# Nanobody replacements against the SIN-3 PAH domain

The target was the PAH domain of paired amphipathic helix protein sin-3 from Caenorhabditis elegans.

Target sequence: GPPRVDEALAYLRVIKSTFSSDVPVYHRFLEIMKDFRAQRIETPDVIEQVAELLYDSPELVLGFNTFLPTG

Starting nanobody, numbered sequentially along the chain: EVQVVESGGGLVQPGGSLRLSCAASGFSFSDEVYAVGWYRQAPGNQHERVAIIFNSGRTYYPDSVKGRFTISRDNAKNTGYLQMNSLKSEDTAVYYCATLRLLESGLLALYWGQGTQVTVSS

Co-folded model of the target and the binder:
């Protein structure tokens, strides 16, 4: 199942602070998550989109584990 | 046993070329790998990503190597490649291949190889 809500919020705060000077990246991450929650994209697609968006930050890509497996 | 092994490094003169290989065993590029990346580390520096290729075929490069380096992958051979052209002394580093995998446990993981030395010197 998905991780706790507080862990998810902590991750989002790290994303926001990391990309505070690159606001388009932060906003695109939120749109990807919105699509994932709405089931408009599935797990393989969300992994690829997050990995492509955050490609300079492998630790943030691995941190996405907090949302897997939400299927 | 799960392994990633880099090869193809060596000593080359400025302006020269090298092709690095990243051979995986114990897992399948086509089934388990979402991205293959090449990273480098010079003494005293942090790792720098120099290329990444995703399952879609999309590639990304930092400005320092764009136009000179080309990443590719051959899923049938379980191998990633980095073609490095127009090499400069600042490209001297140990080069590591990293694979982004989704494990059977449902967790994402990165697997790194041991690295291969590239030295650009006249």
């Amino acid at each position: 199942g998905p991780p706790r809500v507080d862990e998810a919020l902590a991750y989002l705060r790290v994303i926001k602070s990391t990309f505070s000077s690159d606001v388009p990246v932060y906003h695109r991450f939120l749109e990807i998550m919105k699509d994932f929650r709405a089931q408009r994209i599935e797990t393989p697609d969300v992994i690829e989109q997050v990995a492509e968006l955050l490609y300079d930050s492998p630790e943030l890509v691995l941190g996405f584990n907090t949302f897997l497996p939400t299927g | 046993e799960v392994q990633v092994v880099e090869s193809g490094g060596g000593l080359v003169q400025p302006g020269g070329s090298l092709r690095l290989s990243c051979a995986a065993s114990g897992f399948s590029f086509s089934d388990e790998v979402y991205a293959v990346g090449w990273y480098r580390q010079a003494p005293g520096n942090q790792h720098e990503r120099v290329a990444i290729i995703f399952n879609s075929g999309r590639t990304y490069y930092p400005d320092s190597v764009k136009g000179r380096f080309t990443i590719s992958r051959d899923n049938a051979k379980n191998t990633g490649y980095l073609q490095m052209n127009s090499l400069k002394s600042e490209d001297t580093a140990v080069y590591y291949c990293a694979t982004l995998r989704l494990l059977e446990s449902g967790l994402l993981a990165l697997y790194w190889g041991q690295g291969t030395q590239v030295t650009v010197s006249s």

All structures and binding effects described here were computed, and none was measured.

## Trial 1

Leu100Val/Leu102Val/Leu110Ile replaced three CDR3 leucines that lay against target Val61, Ile47 and Leu62, respectively. The variant underperformed the starting design in silico. It could not be placed reliably on the target; branching nearer the backbone may have spoiled the fit to this hydrophobic surface.

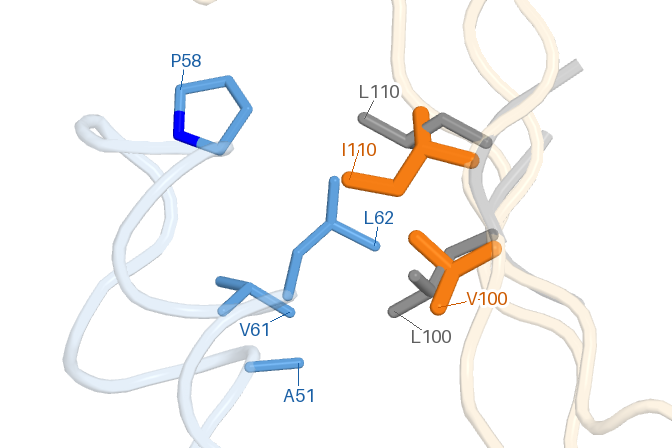
Leu110Ile and Leu100Val near target Pro58, Val61 and Leu62, with old side chains gray, new ones orange and target residues blue. In every panel, a dashed line is a polar contact in that particular model; the text counts only contacts that most of the models share.

## Trial 2

Before Ser56Tyr/Tyr60Ile/Leu108Ile, the serine hydrogen-bonded to target Glu48 and Glu52, and the tyrosine touched target Tyr55. The leucine contacted target Ile47, Val61 and Leu68, with a backbone hydrogen bond to Asn65. The replacements were predicted to impair binding. No dependable pose emerged, leaving the cause unresolved.

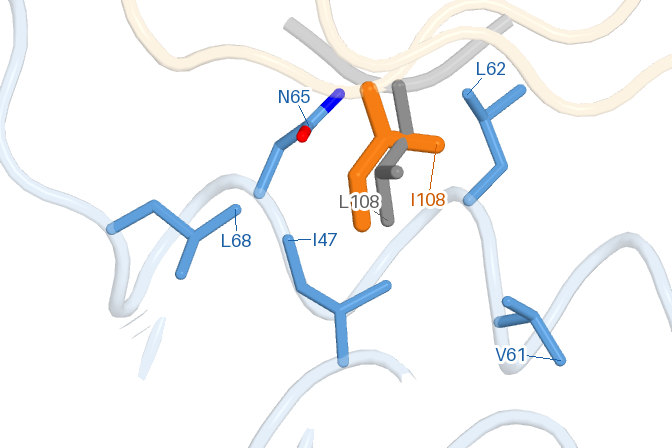
Leu108Ile among target Ile47, Val61, Asn65 and Leu68.

## Trial 3

Leu102Tyr/Ala109Gln altered CDR3 residues that packed against target Ile47 and grazed target Leu62, respectively. The pair was predicted to destabilize the complex. The new geometry was uncertain, but larger, more polar side chains may have suited these aliphatic partners poorly.

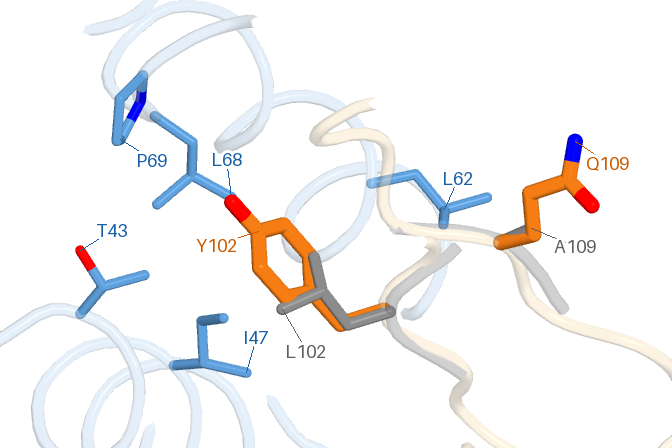
Leu102Tyr and Ala109Gln near target Ile47, Leu62 and Leu68.

## Trial 4

Arg58Tyr/Leu102Trp/Leu107Thr replaced an arginine salt-bridged to target Glu52 and leucines touching target Ile47 and Asn65. In silico, the variant underperformed the starting design, which remained the current lead. Its contacts could not be assigned with confidence. Lost charge pairing and crowding by tryptophan were both plausible causes.

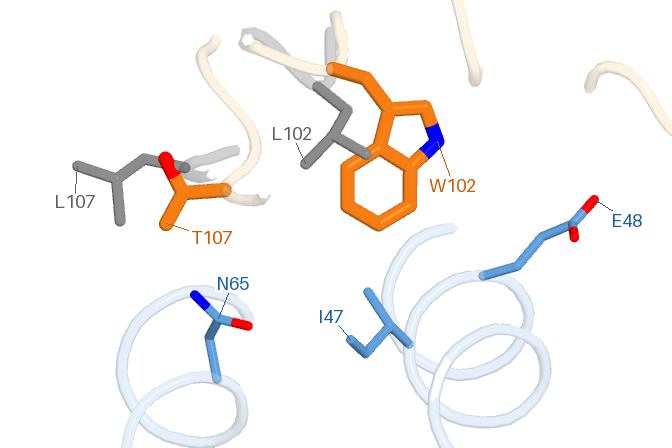
Leu102Trp and Leu107Thr near target Ile47, Glu48 and Asn65, with the old binder superimposed on the new pose.

## Trial 5

In Tyr60Leu/Ser105Asp/Ala109Val, the original tyrosine rested on target Tyr55, the serine had no stable partner, and the alanine brushed target Leu62. Predicted binding was essentially unchanged, and the variant was not kept.

Binder Leu60 contacted target Glu52 and Tyr55, while binder Asp105 formed a main-chain hydrogen bond with target Gly71. Binder Ser56 lost its hydrogen bonds to the target, possibly offsetting the gains.

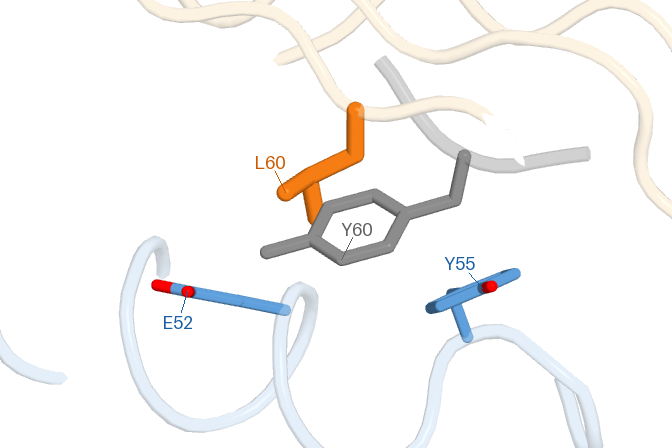
Tyr60Leu beside target Glu52 and Tyr55.

## Trial 6

Asn55Arg/Leu110Tyr changed a CDR2 asparagine that scarcely reached target Glu48 and a CDR3 leucine that touched target Leu62. This variant outperformed the starting design in silico and became the current lead.

The arginine formed a salt bridge with target Glu48, and the tyrosine covered target Pro58 as well as Leu62. Charge complementarity and the broader ring could each have contributed.

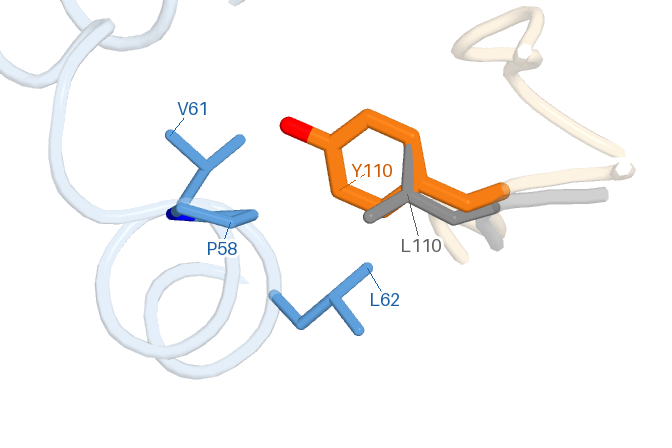
Leu110Tyr beside target Pro58, Val61 and Leu62.

## Trial 7

Of the residues replaced in Asp31Glu/Tyr60Asp/Glu104Ser, only CDR2 Tyr60 had steady partners, hydrogen-bonding to target Glu52 and packing against it and Tyr55. The combination was predicted to improve binding greatly and was carried forward.

Binder Asp60 retained contact with target Tyr55 and hydrogen-bonded to it, despite lying near the like-charged target Asp56. The other new residues remained unengaged, although binder Ser105 gained a backbone hydrogen bond to target Gly71. A compact acceptor may have suited the target's tyrosine, but this trial did not isolate that effect.

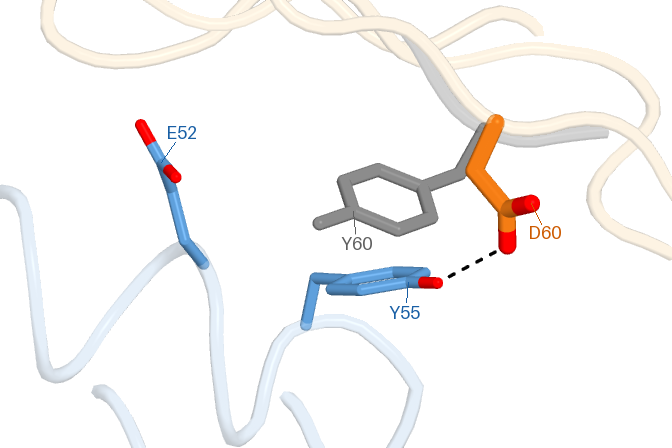
Tyr60Asp beside target Glu52 and Tyr55.

## Trial 8

Glu32Asn/Leu103Thr involved CDR1 and CDR3 residues without persistent target contacts. The variant matched the current lead in silico and was set aside. Neither new side chain engaged the target, consistent with positions outside the interface.

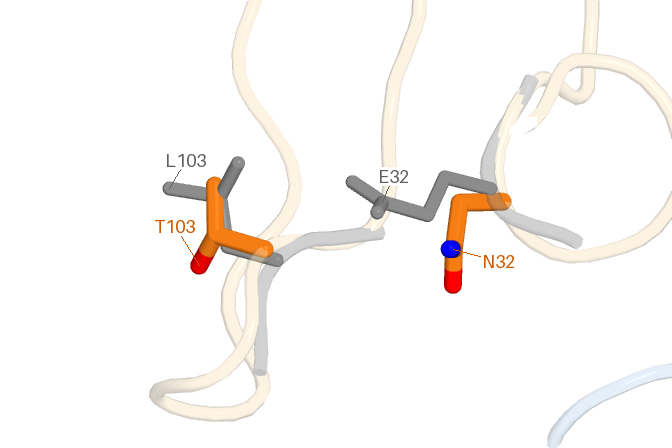
Glu32Asn and Leu103Thr, with no target residue close enough to draw.

## Trial 9

Phe54Leu/Asp60Leu replaced a CDR2 ring lying across target Ala51, Glu52 and Tyr55, and the aspartate bonded to that tyrosine. Predicted stability hardly moved, so the current lead stayed.

Binder Leu54 touched target Glu48 and Glu52, and binder Leu60 touched target Glu52 and Tyr55. Framework Arg49 lost its salt bridge to target Asp56 but hydrogen-bonded to the backbone of target Tyr55, while framework Tyr39 reached target Pro58. These exchanges may have balanced out.

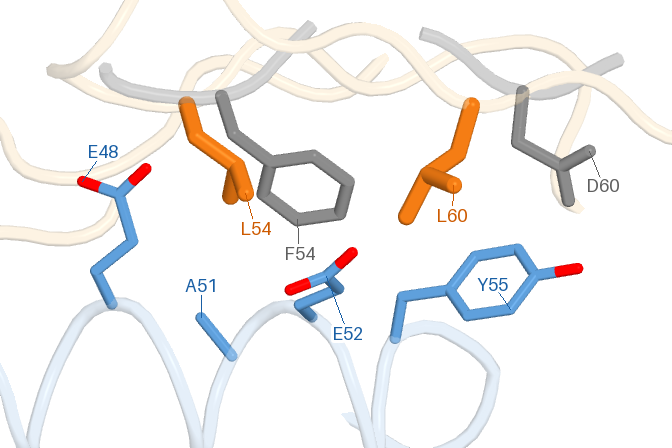
Phe54Leu and Asp60Leu near target Glu48, Ala51, Glu52 and Tyr55.

## Trial 10

Tyr34Phe/Ser104Asp changed a CDR1 tyrosine resting on target Pro44, Ile47 and Glu48, and a serine with no steady partner. The pair was neutral in silico and was not adopted. Phenylalanine preserved the same contacts, suggesting that the hydroxyl was dispensable, and the aspartate stayed out of the interface.

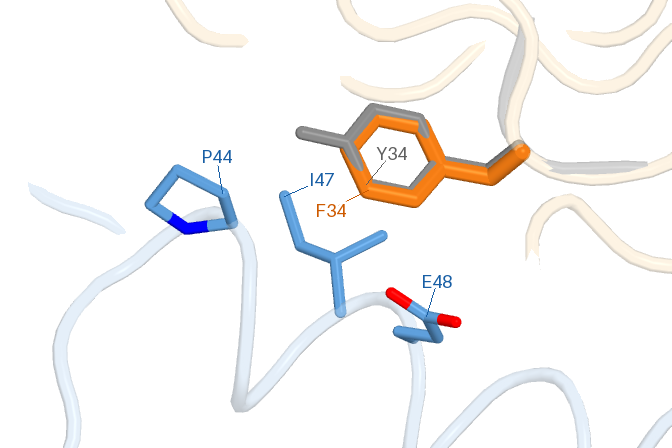
Tyr34Phe against target Pro44, Ile47 and Glu48.

## Trial 11

Ile52His/Ser56Arg/Asp60Ile altered CDR2, where the isoleucine and aspartate contacted target Tyr55 and the serine hydrogen-bonded to target Glu48 and Glu52. The set was predicted to impair binding and was dropped.

The arginine formed salt bridges with both glutamates. However, target Tyr55 lost its hydrogen bond to binder position 60 and its packing with framework Arg49. Disturbance around this tyrosine may have outweighed the added charge pairs.

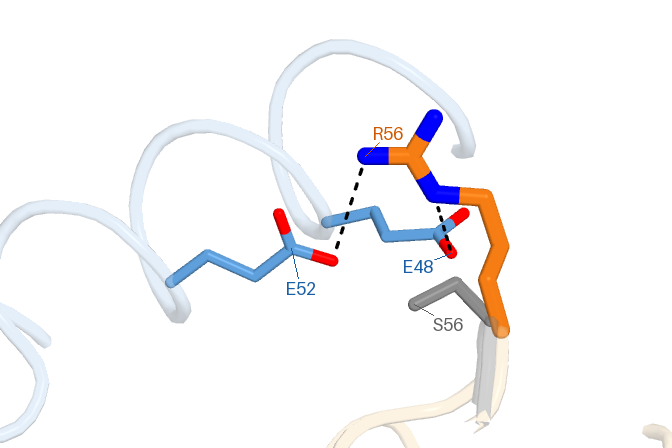
Ser56Arg near target Glu48 and Glu52.

## Trial 12

Before Arg55Pro/Asp60Leu/Ser105Asp, the arginine only skimmed target Pro44 and Glu48, the aspartate hydrogen-bonded to target Tyr55, and the serine's backbone bonded to target Gly71. The variant underperformed the current lead by a wide margin in silico.

Binder Leu60 still touched target Tyr55, but binder Ile52 and Phe54 no longer did. Because Leu60 and Asp105 had each appeared in neutral variants, proline's restriction of the CDR2 backbone was a plausible, unproven cause.

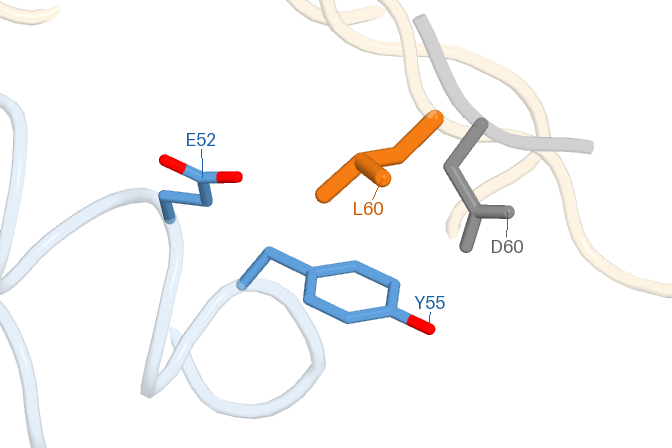
Asp60Leu beside target Glu52 and Tyr55.

## Trial 13

Tyr34Phe/Asp60Tyr/Ser104Asp repeated trial 10 and also replaced the aspartate bonded to target Tyr55. It was predicted to destabilize the complex severely and was discarded.

Binder Tyr60 packed against target Glu52 and Tyr55 and hydrogen-bonded to the glutamate. Binder Ser56 lost its own bond to that glutamate, and binder Ile52 lost contact with target Tyr55. Since the other two replacements had been neutral together, the comparison implicated Asp60Tyr, whose ring probably displaced neighboring interactions.

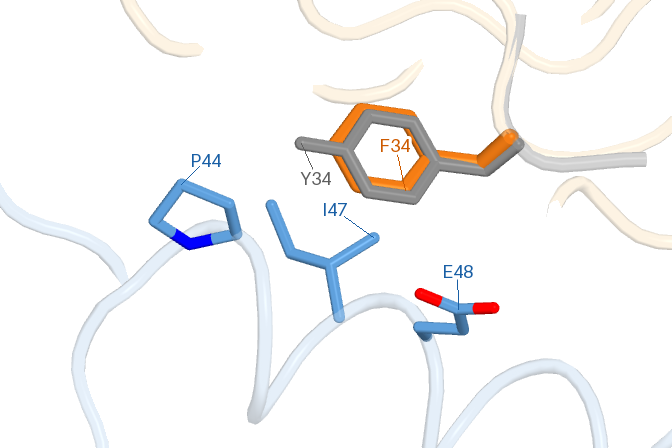
Tyr34Phe near target Pro44, Ile47 and Glu48.

## Trial 14

Arg55Gly/Asp60Trp replaced the arginine grazing target Pro44 and Glu48 and the aspartate paired with target Tyr55. Binding was predicted to be greatly impaired relative to the current lead.

Tryptophan both touched and hydrogen-bonded to target Tyr55, yet binder Arg49 and Phe54 lost their packing against that residue. The bulky indole may have crowded them out, or glycine may have loosened the loop.

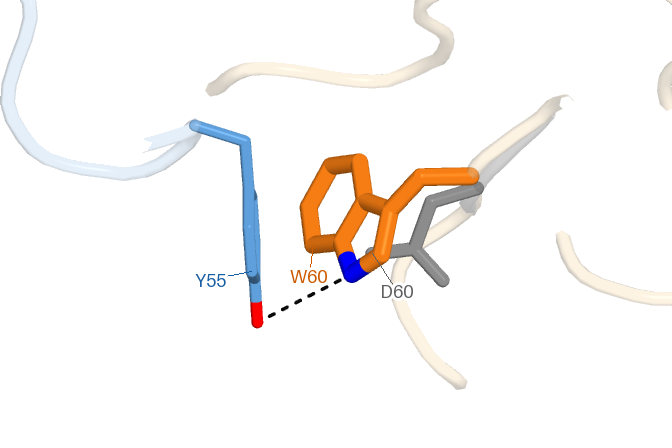
Asp60Trp beside target Tyr55.

## Trial 15

Arg55Lys/Asp60Glu exchanged the same two residues, adjoining target Glu48 and Tyr55, without changing their charges. The variant performed on a par with the current lead in silico and was not retained.

Lysine packed against target Glu48, and glutamate against target Tyr55 without a hydrogen bond. As in trial 9, that bond appeared nonessential.

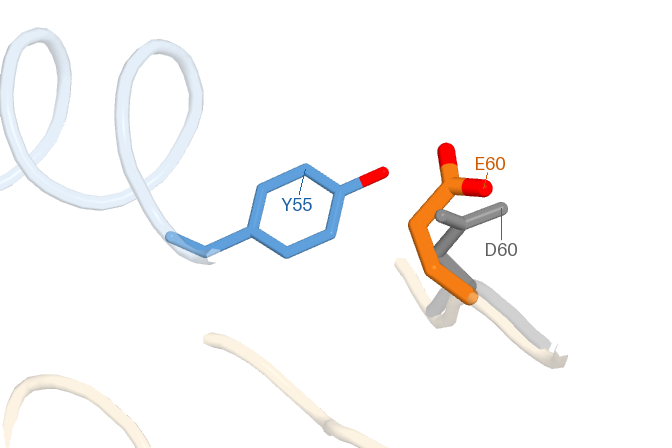
Asp60Glu beside target Tyr55.

## Trial 16

Ala35Ser/Leu103Thr changed CDR1 and CDR3 residues that had no lasting contact with the target. The variant slightly outperformed the current lead in silico and took its place. Neither new residue engaged the target, and binder Ser105 lost its backbone bond to target Gly71, so the contacts did not explain the gain.

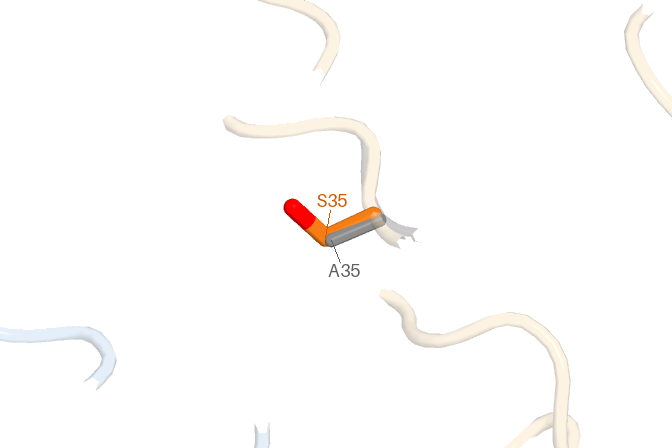
Ala35Ser, with no target residue near enough to show.

## Trial 17

In Ser56Tyr/Gly106Phe, the original serine hydrogen-bonded to target Glu52, and the CDR3 glycine lightly touched target Leu68 and Pro69. No appreciable change in binding was predicted, and the current lead stood.

The new tyrosine lay against target Glu48 and the phenylalanine against target Pro69, while binder Arg55 salt-bridged to target Asp45. Loss of the serine's bond and of some packing by binder Leu107 and Leu108 may have cancelled these gains.

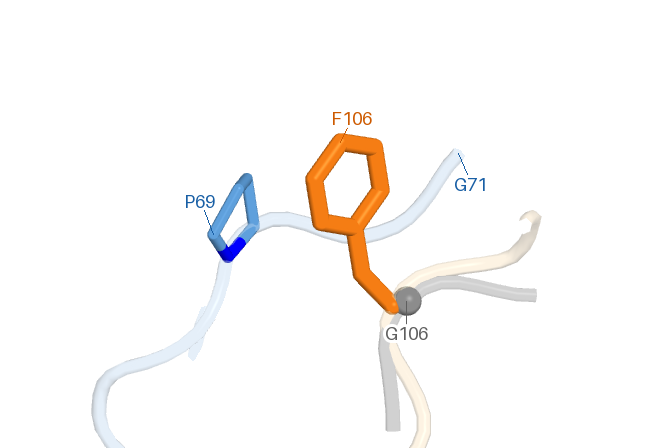
Gly106Phe near target Pro69 and Gly71.

## Trial 18

Arg55Ser/Tyr110Leu replaced an arginine in marginal contact with target Glu48 and a tyrosine spanning target Pro58, Val61 and Leu62. Predicted to destabilize the complex, the pair was not kept.

Serine still brushed target Glu48, whereas leucine reached only target Leu62. Reduced hydrophobic coverage was a likely explanation, consistent with trial 6, although binder position 55 changed in both trials.

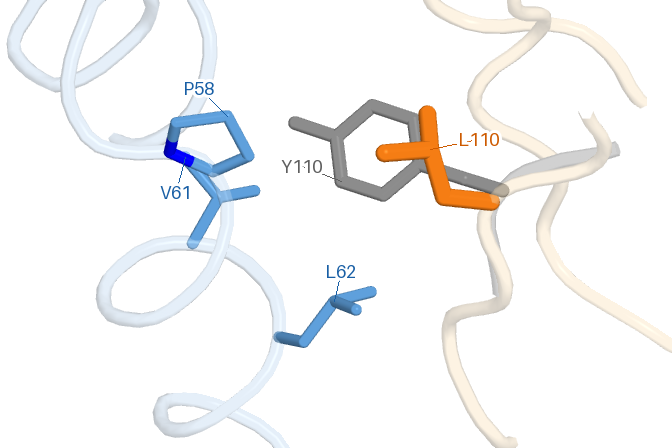
Tyr110Leu beside target Pro58, Val61 and Leu62.

## Trial 19

Gly106Phe/Leu107Thr altered the glycine bordering target Leu68 and Pro69 and the leucine resting on target Asn65. The variant was level with the current lead in silico and was not adopted.

Both new residues made only glancing contacts, and binder Leu108 exchanged target Leu68 for Val61. This edge of CDR3 appeared to tolerate varied side chains.

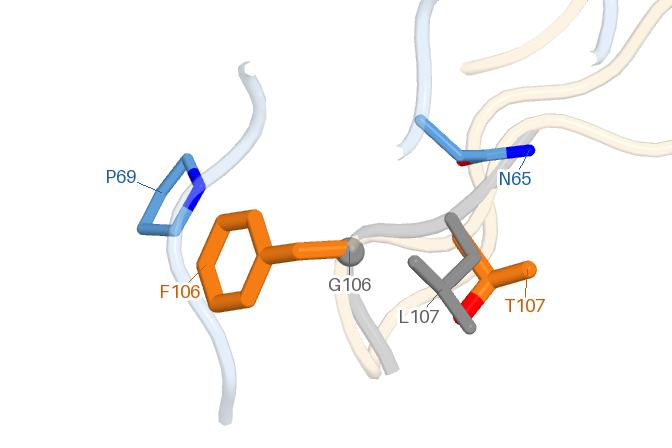
Gly106Phe and Leu107Thr near target Asn65 and Pro69.

## Final design and predicted preferences

The best design came from trial 16 and far outperformed the starting nanobody in silico, with a confidently modelled interface. It carried Asp31Glu/Ala35Ser/Asn55Arg/Tyr60Asp/Leu103Thr/Glu104Ser/Leu110Tyr.

Final sequence: EVQVVESGGGLVQPGGSLRLSCAASGFSFSEEVYSVGWYRQAPGNQHERVAIIFRSGRTDYPDSVKGRFTISRDNAKNTGYLQMNSLKSEDTAVYYCATLRLTSSGLLAYYWGQGTQVTVSS

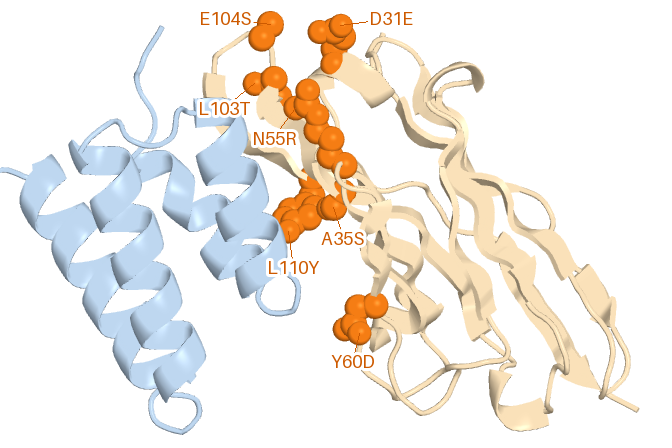
The whole final complex, with the target pale blue, the binder pale orange and side chains that differ from the start shown as orange spheres.

The predictions favored hydrophobic coverage of the target's helices by CDR3. Binder Leu100 covered target Val61, binder Leu102 and Leu108 met target Ile47, and binder Tyr110 spanned target Pro58, Val61 and Leu62. Every variant that replaced one of those leucines underperformed in silico, though always alongside other changes. In CDR1, either tyrosine or phenylalanine at position 34 served against target Pro44, Ile47 and Glu48.

Along the target's acidic stretch, the favored design offered positive or polar partners: binder Arg58 and Ser56 for target Glu52, framework Arg49 for target Asp56, and arginine at binder position 55, where lysine was also tolerated, near target Glu48. Binder Arg49, Ile52, Phe54 and Asp60 surrounded target Tyr55.

At binder position 60, the predictions favored aspartate, with glutamate or leucine tolerated in some combinations. They argued against tyrosine there and, less conclusively, against tryptophan at that position or proline and glycine at binder position 55. Added salt bridges or hydrogen bonds did not improve predicted binding in variants that lost packing around target Tyr55.